The target is the putative helix-turn-helix domain of a transposase from Cyanophyceae, possibly one domain of a longer protein. Helix-turn-helix domains are best known for binding DNA. All structures and outcomes described here are computed predictions, not laboratory measurements.

Target sequence: MLHKAVQVRLYPSQQQILLAQTFGRARWWWNYALNKSIGTYKQTGKRLGQLALNALLPKLKKAEDTCWLANCYSQVLQATTLNLTTAYKNFFDKRAGFPKFKSK

The site has two parts. Helical residues Trp28, Asn31, Tyr32, Asn35, Ile38, Tyr41, Lys42 and Phe91 line one side, and a loop running from Lys94 to Ser103 forms the other. The surface is both greasy and basic: aromatic rings and an isoleucine sit among several lysines.

The binder is a nanobody, numbered here sequentially along its chain rather than by an antibody scheme.

Starting binder sequence: QVQLQESGGGLVQPGGSLRLSCAASGSTFSDYYMGWYRQPPGKQREWVATIVDIGLPFYADSVKGRFAISRDNAKNTVYLQMNDLKPEDTAVYYCNANSYYDDSWGQGTQVTVSS

This is the structural model for those sequences.
């Protein structure tokens, strides 16, 4: 009996497509929040904390260019904020270098 | 994708100075966070300094006050001025360019601080 390996092109399920979109949206939010934190620090001398960063989301969810954020699970966006503020804490506590953008 | 080329490394006596350069080509330099990392012999690569796109510099504690990062967007170049060099600064120094779309590294330049 000859077993033949067949290379099959697999199409993503709707769950896989949604998961990929979720990761891309979390990456976008990380990069936006990082850039916003730097700009705010230059202007005011203060870094945006977790609460202040999350407070940007309602306005972004209503804006034309970023309203797609309203379709993201809020828990994913809030976890991303926590991860960024943790990265800043690690930097200030000398456990890591300066936070970097996440490239696709 | 940006292409990065480091230069300016060499052998220097303790207490001496060197200036590293990193020339960038192939993309829009002004949008990048530029950084220097180093890999001492037998150790992991470690962060040294970053200069963000709006020009704010940040430094590792081990080099603060001795090293200065700067950028010249007109020349697509980032610099690391290294003063008061110590034997523990001996490493291969790598330039990094980081953006939403790109995380590129140079080939590295050797800095050796020895008597």
């Amino acid at each position: 009996m000859l077993h033949k390996a067949v290379q099959v092109r697999l199409y993503p399920s709707q769950q896989q497509i949604l998961l990929a979109q979720t990761f891309g949206r979390a990456r976008w939010w990380w990069n936006y929040a990082l850039n916003k934190s730097i700009g705010t620090y230059k202007q005011t001398g203060k870094r945006l904390g977790q609460l202040a960063l999350n407070a940007l989301l309602p306005k972004l969810k209503k804006a034309e260019d970023t309203c797609w954020l309203a379709n993201c699970y809020s828990q994913v966006l809030q976890a991303t904020t926590l991860n960024l503020t943790t990265a800043y804490k690690n930097f200030f506590d000398k456990r890591a270098g300066f936070p970097k953008f996440k490239s696709k | 994708q940006v292409q990065l080329q480091e230069s300016g490394g060499g052998l220097v006596q303790p207490g001496g100075s060197l200036r590293l350069s990193c020339a960038a080509s192939g993309s829009t330099f002004s949008d990048y966070y530029m950084g220097w990392y180093r890999q001492p012999p037998g150790k992991q690569r470690e962060w040294v300094a970053t200069i963000v796109d709006i020009g704010l510099p940040f430094y590792a504690d081990s080099v603060k006050g001795r090293f200065a990062i700067s950028r010249d967007n007109a020349k697509n170049t980032v610099y690391l001025q290294m003063n008061d060099l110590k034997p523990e600064d001996t490493a291969v120094y790598y330039c990094n360019a980081n953006s939403y779309y790109d995380d590129s590294w140079g080939q590295g330049t050797q800095v050796t601080v020895s008597s």

In the starting model, CDR1 residue Tyr33 packs against target Leu34, Phe98 and Phe101. From CDR2, Val52, Ile54, Leu56 and Phe58 cover Ile38, Lys42, Phe91 and Phe98, with Thr50 also on Phe98. In CDR3, Asn98 hydrogen-bonds to the backbone of target Phe101, Tyr100 to the backbone of Asn31, and Asp103 forms a salt bridge with Lys100. Framework residue Trp47 packs on Phe91, Gly97 and Phe98, while Asp61 pairs with Lys94.

The first variant is F58L, in CDR2. The modeled complex suggests that F58L, versus the current lead, loosens binding to the target. Phe58 packs on target Phe91 and Phe98; with Leu58 the model settles on no reliable placement, so there are no new contacts to read. A likely reason is that leucine lacks the aromatic ring that suits two phenylalanines. The starting design remains the current lead.

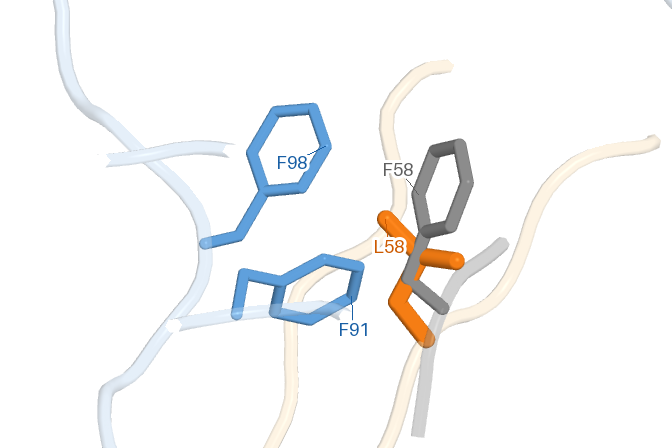
F58L, with the old side chain in gray, the new one in orange and target residues Phe91 and Phe98 in blue. Here and below, any dashes link polar atoms that lie close in one sampled model; the text counts only contacts that most of the models share.

The next variant is Y33V, in CDR1. Carrying Y33V, the binder forms a predicted interaction with the target that is far weaker than that of the current lead. Tyr33 packs on target Leu34, Phe98 and Phe101, and the valine version has no dependable pose. Valine is smaller and has no ring, so it probably cannot cover the same greasy patch. The mutation is dropped.

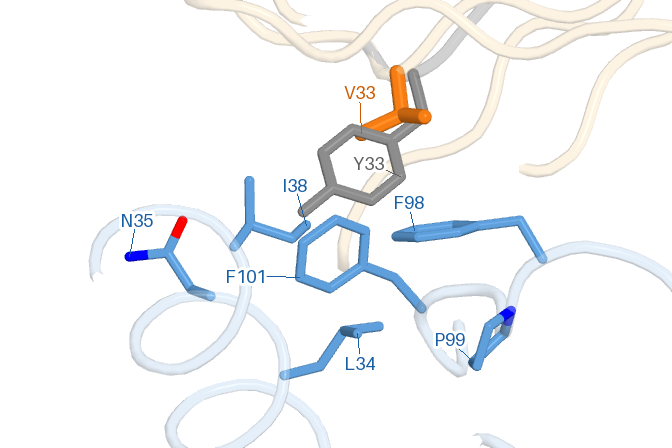
Y33V, shown with target residues Leu34, Asn35, Ile38, Phe98, Pro99 and Phe101.

In CDR3, the variant D103E keeps the negative charge but lengthens the side chain. The model says D103E weakens the interface with the target, and by a wide margin. Asp103 makes a salt bridge with target Lys100; with Glu103 the predicted complex loses its definition. Since the charge is unchanged, the extra length is the likely problem. Asp103 stays.

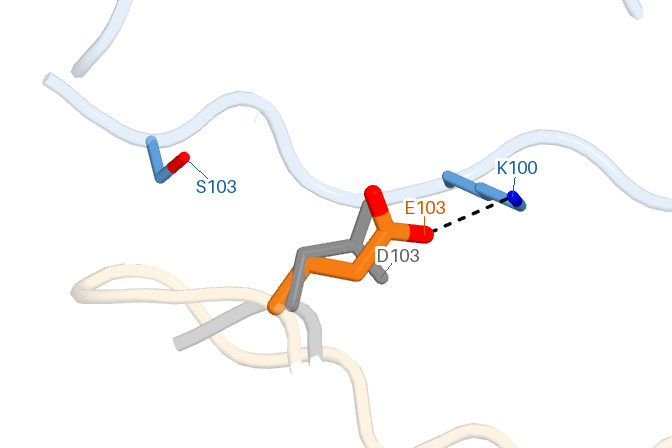
D103E, shown with target residues Lys100 and Ser103.

A triple variant follows: I54G + L56I + D102Y. The modeled complex suggests that the three together, versus the current lead, greatly loosen binding to the target. In the lead, Ile54 packs on target Ile38 and Lys42, Leu56 packs on Lys42, and Asp102 has only a marginal contact with Ser103. The variant gives no trustworthy pose. Losing the isoleucine side chain at position 54 may contribute, but nothing here separates the three mutations. None is carried forward.

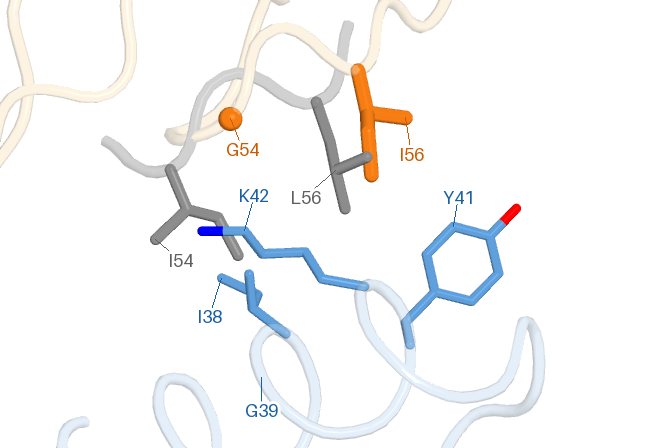
I54G and L56I, shown with target residues Ile38, Gly39, Tyr41 and Lys42.

The next variant is D53T, in CDR2. Carrying D53T, the binder forms a predicted interaction with the target that is stronger than that of the current lead. The contacts do not explain this: Asp53 only grazes target Asn35, and so does Thr53. The mutation replaces a charged side chain with a neutral one, but the model shows no new partner for it. D53T is kept and defines the new lead.

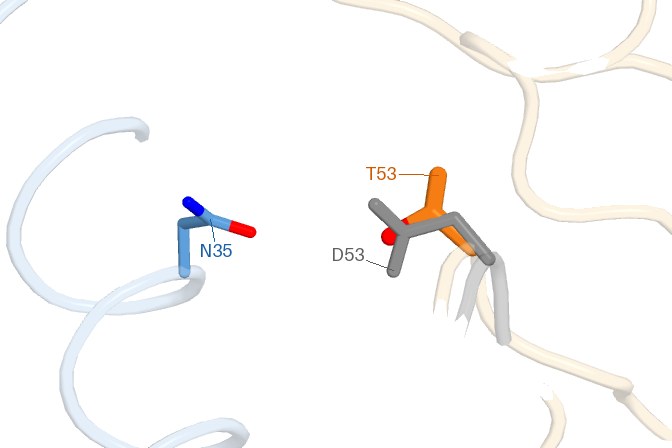
D53T, shown with target residue Asn35.

Another triple variant is V52T + I54G + Y100W. The model says the combination strengthens the interface with the target. The gains and losses are mixed. Thr52 keeps only a light touch on target Ile38, where Val52 packed on Ile38 and Phe98. Gly54 gives up Ile54's packing on Ile38 and Lys42, along with a backbone hydrogen bond to Lys42. Two backbone hydrogen bonds to target Ser103, from binder Ser99 and Asp102, also vanish. Against that, Trp100 packs on Trp28, Asn31, Tyr32 and Phe101, where Tyr100 reached only Asn31 and Phe101, and binder Tyr33 packs on Phe98. The larger aromatic surface of tryptophan is a plausible source of the gain, though the mutations were not tested apart. All three join the lead.

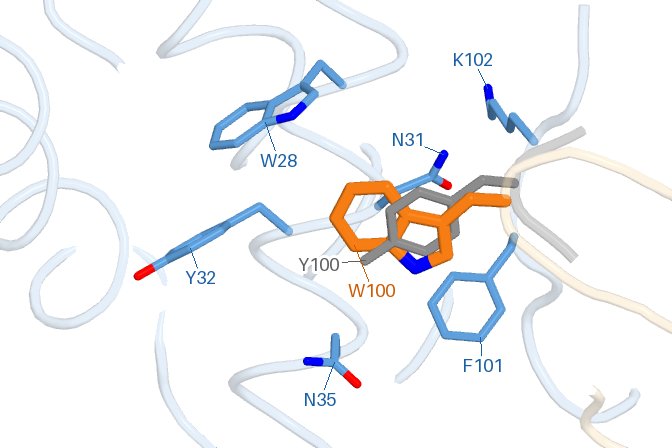
Y100W, shown with target residues Trp28, Asn31, Tyr32, Asn35, Phe101 and Lys102.

Position 33 comes up again with Y33N. The modeled complex suggests that Y33N, versus the current lead, tightens binding to the target. This happens even though Tyr33 packs on target Ile38, Phe98 and Phe101 while Asn33 only brushes all three. Elsewhere, binder Thr52 now packs on Ile38. Perhaps the smaller side chain leaves room for that contact, but the contacts alone do not settle it. Asn33 enters the lead.

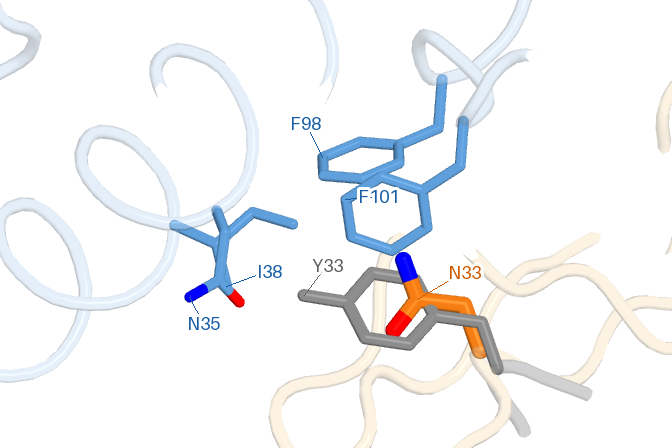
Y33N, shown with target residues Asn35, Ile38, Phe98 and Phe101.

The variant L56Y tests CDR2 position 56. Carrying L56Y, the binder forms a predicted interaction with the target that is weaker than that of the current lead. Leu56 packs on both target Tyr41 and Lys42; Tyr56 keeps Tyr41 but loses Lys42. The bulkier ring seems to fit less well across the pair. Leu56 stays.

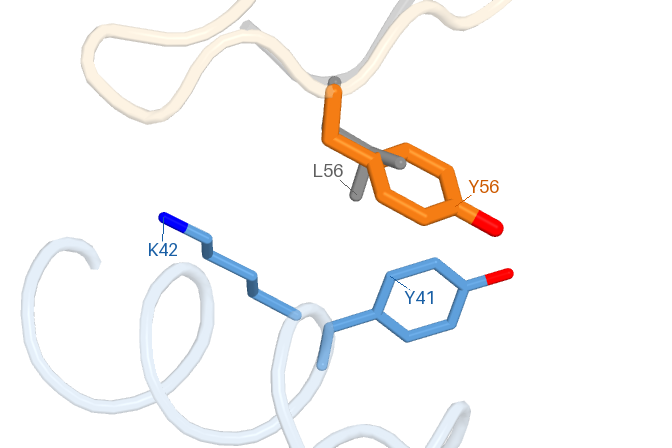
L56Y, shown with target residues Tyr41 and Lys42.

At the same position, L56Q swaps the greasy side chain for a polar one. The model says L56Q weakens the interface with the target by a large margin. Leu56's packing on target Tyr41 and Lys42 has no readable replacement, because the variant has no confident placement. Glutamine's polarity probably suits this packing role poorly. The lead is unchanged.

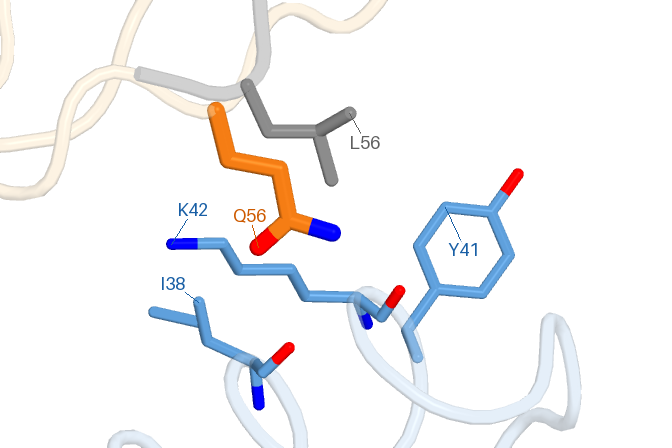
L56Q, shown with target residues Ile38, Tyr41 and Lys42.

The next variant combines N33I + L56G + F58L. The modeled complex suggests that these mutations, versus the current lead, loosen binding to the target severely. In the lead, Asn33 lightly touches target Ile38, Phe98 and Phe101, Leu56 packs on Tyr41 and Lys42, and Phe58 packs on Tyr41, Phe91 and Phe98. The variant yields no pose worth reading. Removing one greasy side chain and shrinking another probably strips packing from CDR2, but the share of each mutation is unknown. All three are set aside.

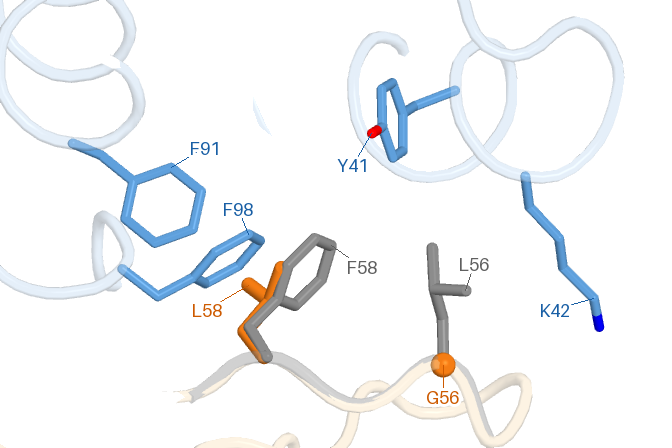
F58L and L56G, with the variant laid onto the earlier design's pose, shown with target residues Tyr41, Lys42, Phe91 and Phe98.

In CDR3, the variant is Y101Q. Carrying Y101Q, the binder forms a predicted interaction with the target that roughly matches that of the current lead. Tyr101 has only a faint contact with target Ser103, and Gln101 has the same. A side chain with so little to do at the interface can plausibly change without much consequence. With no advantage to show, the mutation is not adopted.

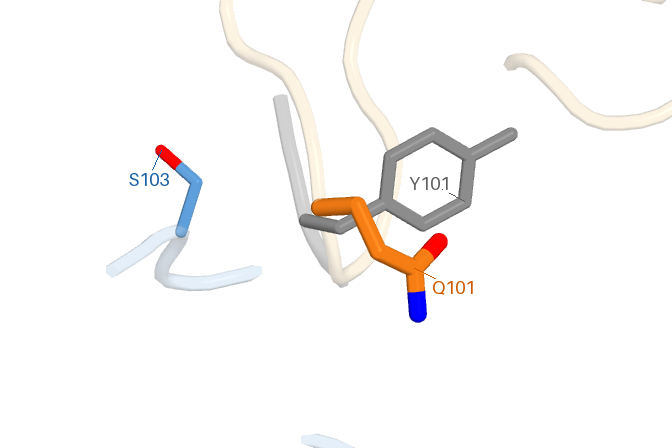
Y101Q, shown with target residue Ser103.

Next to it, the variant W100L replaces the large CDR3 aromatic. The model says W100L weakens the interface with the target drastically. Trp100 packs on target Trp28, Asn31, Tyr32, Asn35 and Phe101, while Leu100 keeps only Asn31 and Phe101. Leucine is smaller and not aromatic, which likely explains the lost contact with Trp28, Tyr32 and Asn35. Trp100 stays.

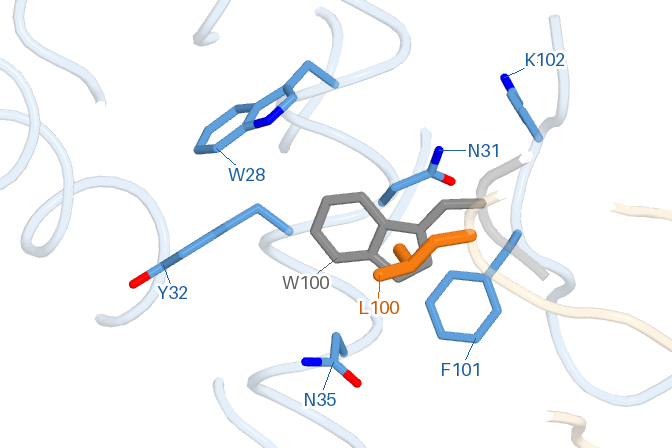
W100L, shown with target residues Trp28, Asn31, Tyr32, Asn35, Phe101 and Lys102.

The variant T52S removes a single methyl group in CDR2. The modeled complex suggests that T52S, versus the current lead, loosens binding to the target by a large margin. Thr52 packs on target Ile38 and Phe98; Ser52 has only a weak touch on Ile38. The missing methyl is the likely reason, since it is the greasy part of threonine. Thr52 stays.

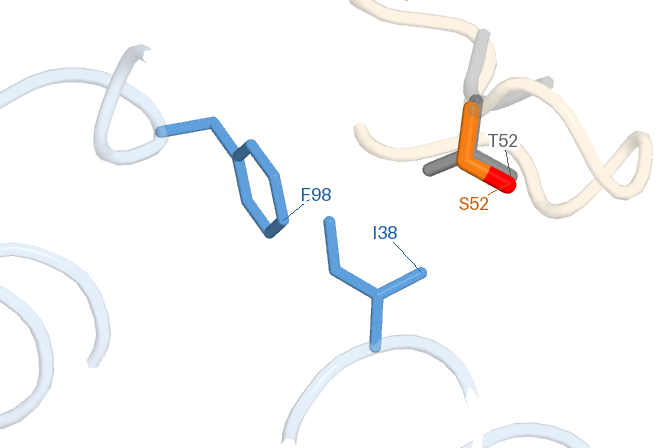
T52S, shown with target residues Ile38 and Phe98.

Back at position 56, the variant is L56W. Carrying L56W, the binder forms a predicted interaction with the target that is far weaker than that of the current lead. Trp56 packs on target Lys42 but not on Tyr41, whereas Leu56 packs on both. The change also spreads: binder Trp47 loses its packing on Phe98, and Gly54 loses its backbone hydrogen bond to Lys42. Tryptophan is probably too large here. Leu56 is retained.

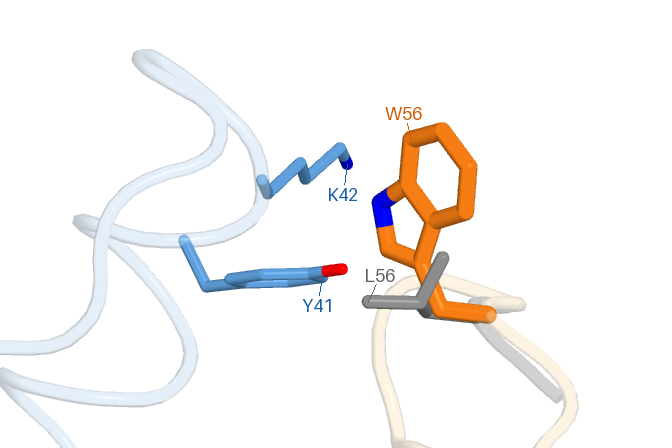
L56W, shown with target residues Tyr41 and Lys42.

The variant G54A adds one methyl group in CDR2. The model says G54A strengthens the interface with the target. Gly54 makes a backbone hydrogen bond to target Lys42; Ala54 keeps that bond and also packs on Lys42. The small added side chain is the natural explanation, as it brings contact without costing the bond. Ala54 joins the lead.

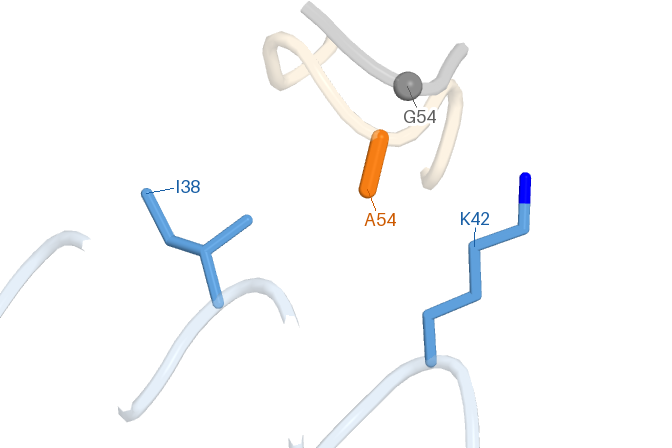
G54A, shown with target residues Ile38 and Lys42.

W100L is now tried again, on the updated lead. The modeled complex suggests that W100L, versus the current lead, once more loosens binding to the target by a wide margin. As before, Trp100's contacts with target Trp28, Tyr32 and Asn35 disappear, leaving Leu100 on Asn31 and Phe101. This time binder Thr52 also loses its packing on Ile38. The same inference holds: leucine offers too little surface, and no ring, for this aromatic patch. The lead stands.

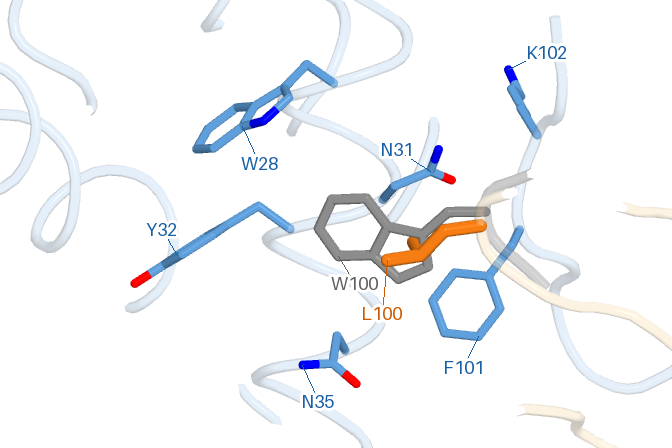
W100L on the updated lead, shown with target residues Trp28, Asn31, Tyr32, Asn35, Phe101 and Lys102.

A triple variant spans all three CDRs: N33R + T52Y + S99A. Carrying these mutations, the binder forms a predicted interaction with the target that is far weaker than that of the current lead. Asn33 packs on target Phe101, Thr52 packs on Ile38 and Phe98, and Ser99 makes slight contact with Phe101 and Ser103. The variant has no well-defined pose. Adding a positive arginine to a lysine-rich surface may hurt, but the three effects cannot be separated. None is kept.

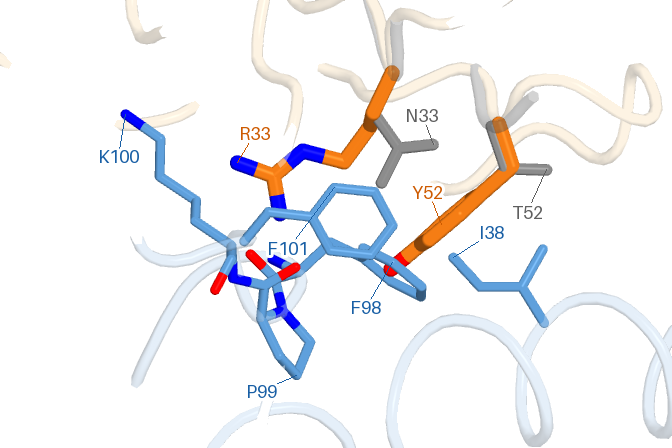
T52Y and N33R, with the variant laid onto the earlier design's pose, shown with target residues Ile38, Phe98, Pro99, Lys100 and Phe101.

The variant F58M puts a flexible, greasy side chain in place of the CDR2 ring. The model says F58M weakens the interface with the target substantially. Met58 still packs on target Phe91 and Phe98 but loses Tyr41, and binder Trp100 no longer packs on Trp28. Methionine is hydrophobic too, so the missing aromatic ring is the likelier cause. Phe58 stays.

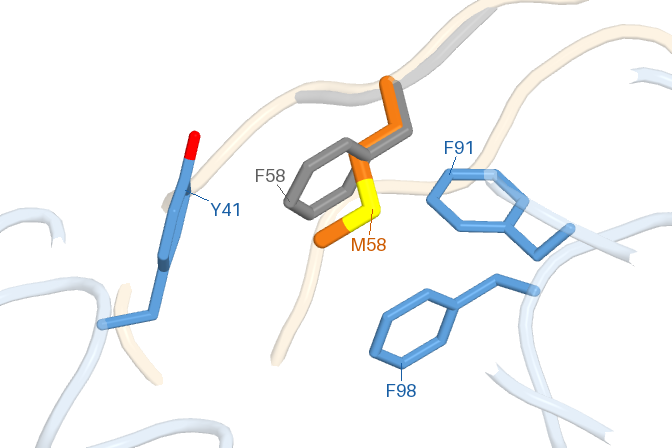
F58M, shown with target residues Tyr41, Phe91 and Phe98.

The variant L56G removes the side chain at position 56 altogether. The modeled complex suggests that L56G, versus the current lead, loosens binding to the target. Leu56 packs on target Tyr41 and Lys42, and Gly56 holds no lasting contact with the target. With no side chain, glycine has little to pack with. Leu56 remains in place.

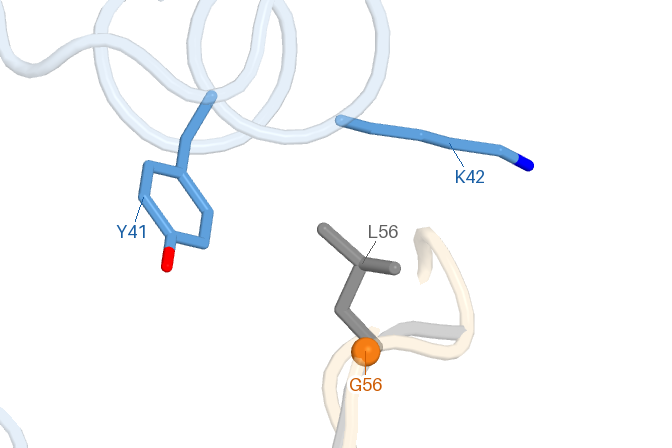
L56G, shown with target residues Tyr41 and Lys42.

The best design is therefore the lead set by G54A. It differs from the start by Y33N, V52T, D53T, I54A and Y100W, and it is predicted to bind far better than the starting design, with a confidently modeled interface.

Final binder sequence: QVQLQESGGGLVQPGGSLRLSCAASGSTFSDYNMGWYRQPPGKQREWVATITTAGLPFYADSVKGRFAISRDNAKNTVYLQMNDLKPEDTAVYYCNANSWYDDSWGQGTQVTVSS

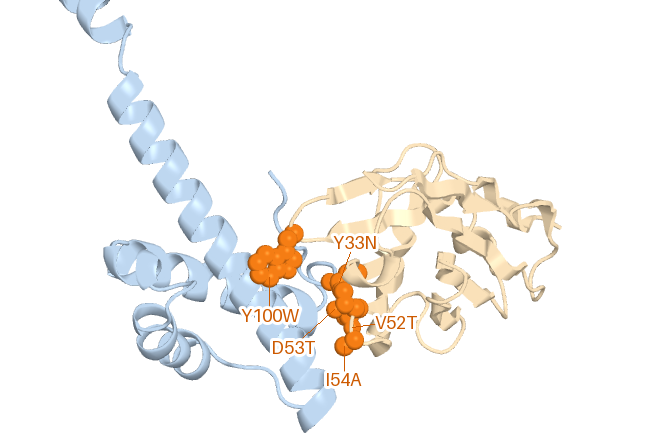
The whole final complex, with the target in pale blue, the binder in pale orange, and the side chains that differ from the start as orange spheres.

What the predictions favor for this target is a greasy, partly aromatic binding face with a few well-placed polar contacts. Position 100 wants a large aromatic: tryptophan reaches target Trp28, Asn31, Tyr32, Asn35 and Phe101, and leucine does much worse there twice, although the step from tyrosine to tryptophan was only seen alongside other mutations. Position 58 wants phenylalanine against Tyr41, Phe91 and Phe98; neither leucine nor methionine replaces it. Position 56 wants leucine on Tyr41 and Lys42, since glycine, glutamine, tyrosine and tryptophan all do worse.

Elsewhere in CDR2, small side chains do well. Threonine at position 52 clearly beats serine, but its advantage over valine was never isolated. Alanine at 54 beats glycine, packing on Lys42 while keeping the backbone bond, though it was not compared directly with isoleucine. Threonine at 53 is favored over aspartate for reasons the contacts do not show. At position 33, asparagine is favored over tyrosine in the improved design, while valine did badly in the starting one; isoleucine and arginine appeared only in failed combinations.

For the basic loop, Asp103 should stay as it is to pair with Lys100, because even glutamate is predicted to be much worse. Asp61 with Lys94, and Asn98 with the backbone of Phe101, look worth keeping, as do the packing residues Trp47 and Thr50, but none of these was tested. Binder Lys64 sits close to Lys94 with the same charge, a possible weak spot that also went untested. Position 101 appears tolerant, at least of glutamine. The main things to avoid are trimming the greasy contacts, forcing oversized rings into position 56, and disturbing the Asp103 salt bridge.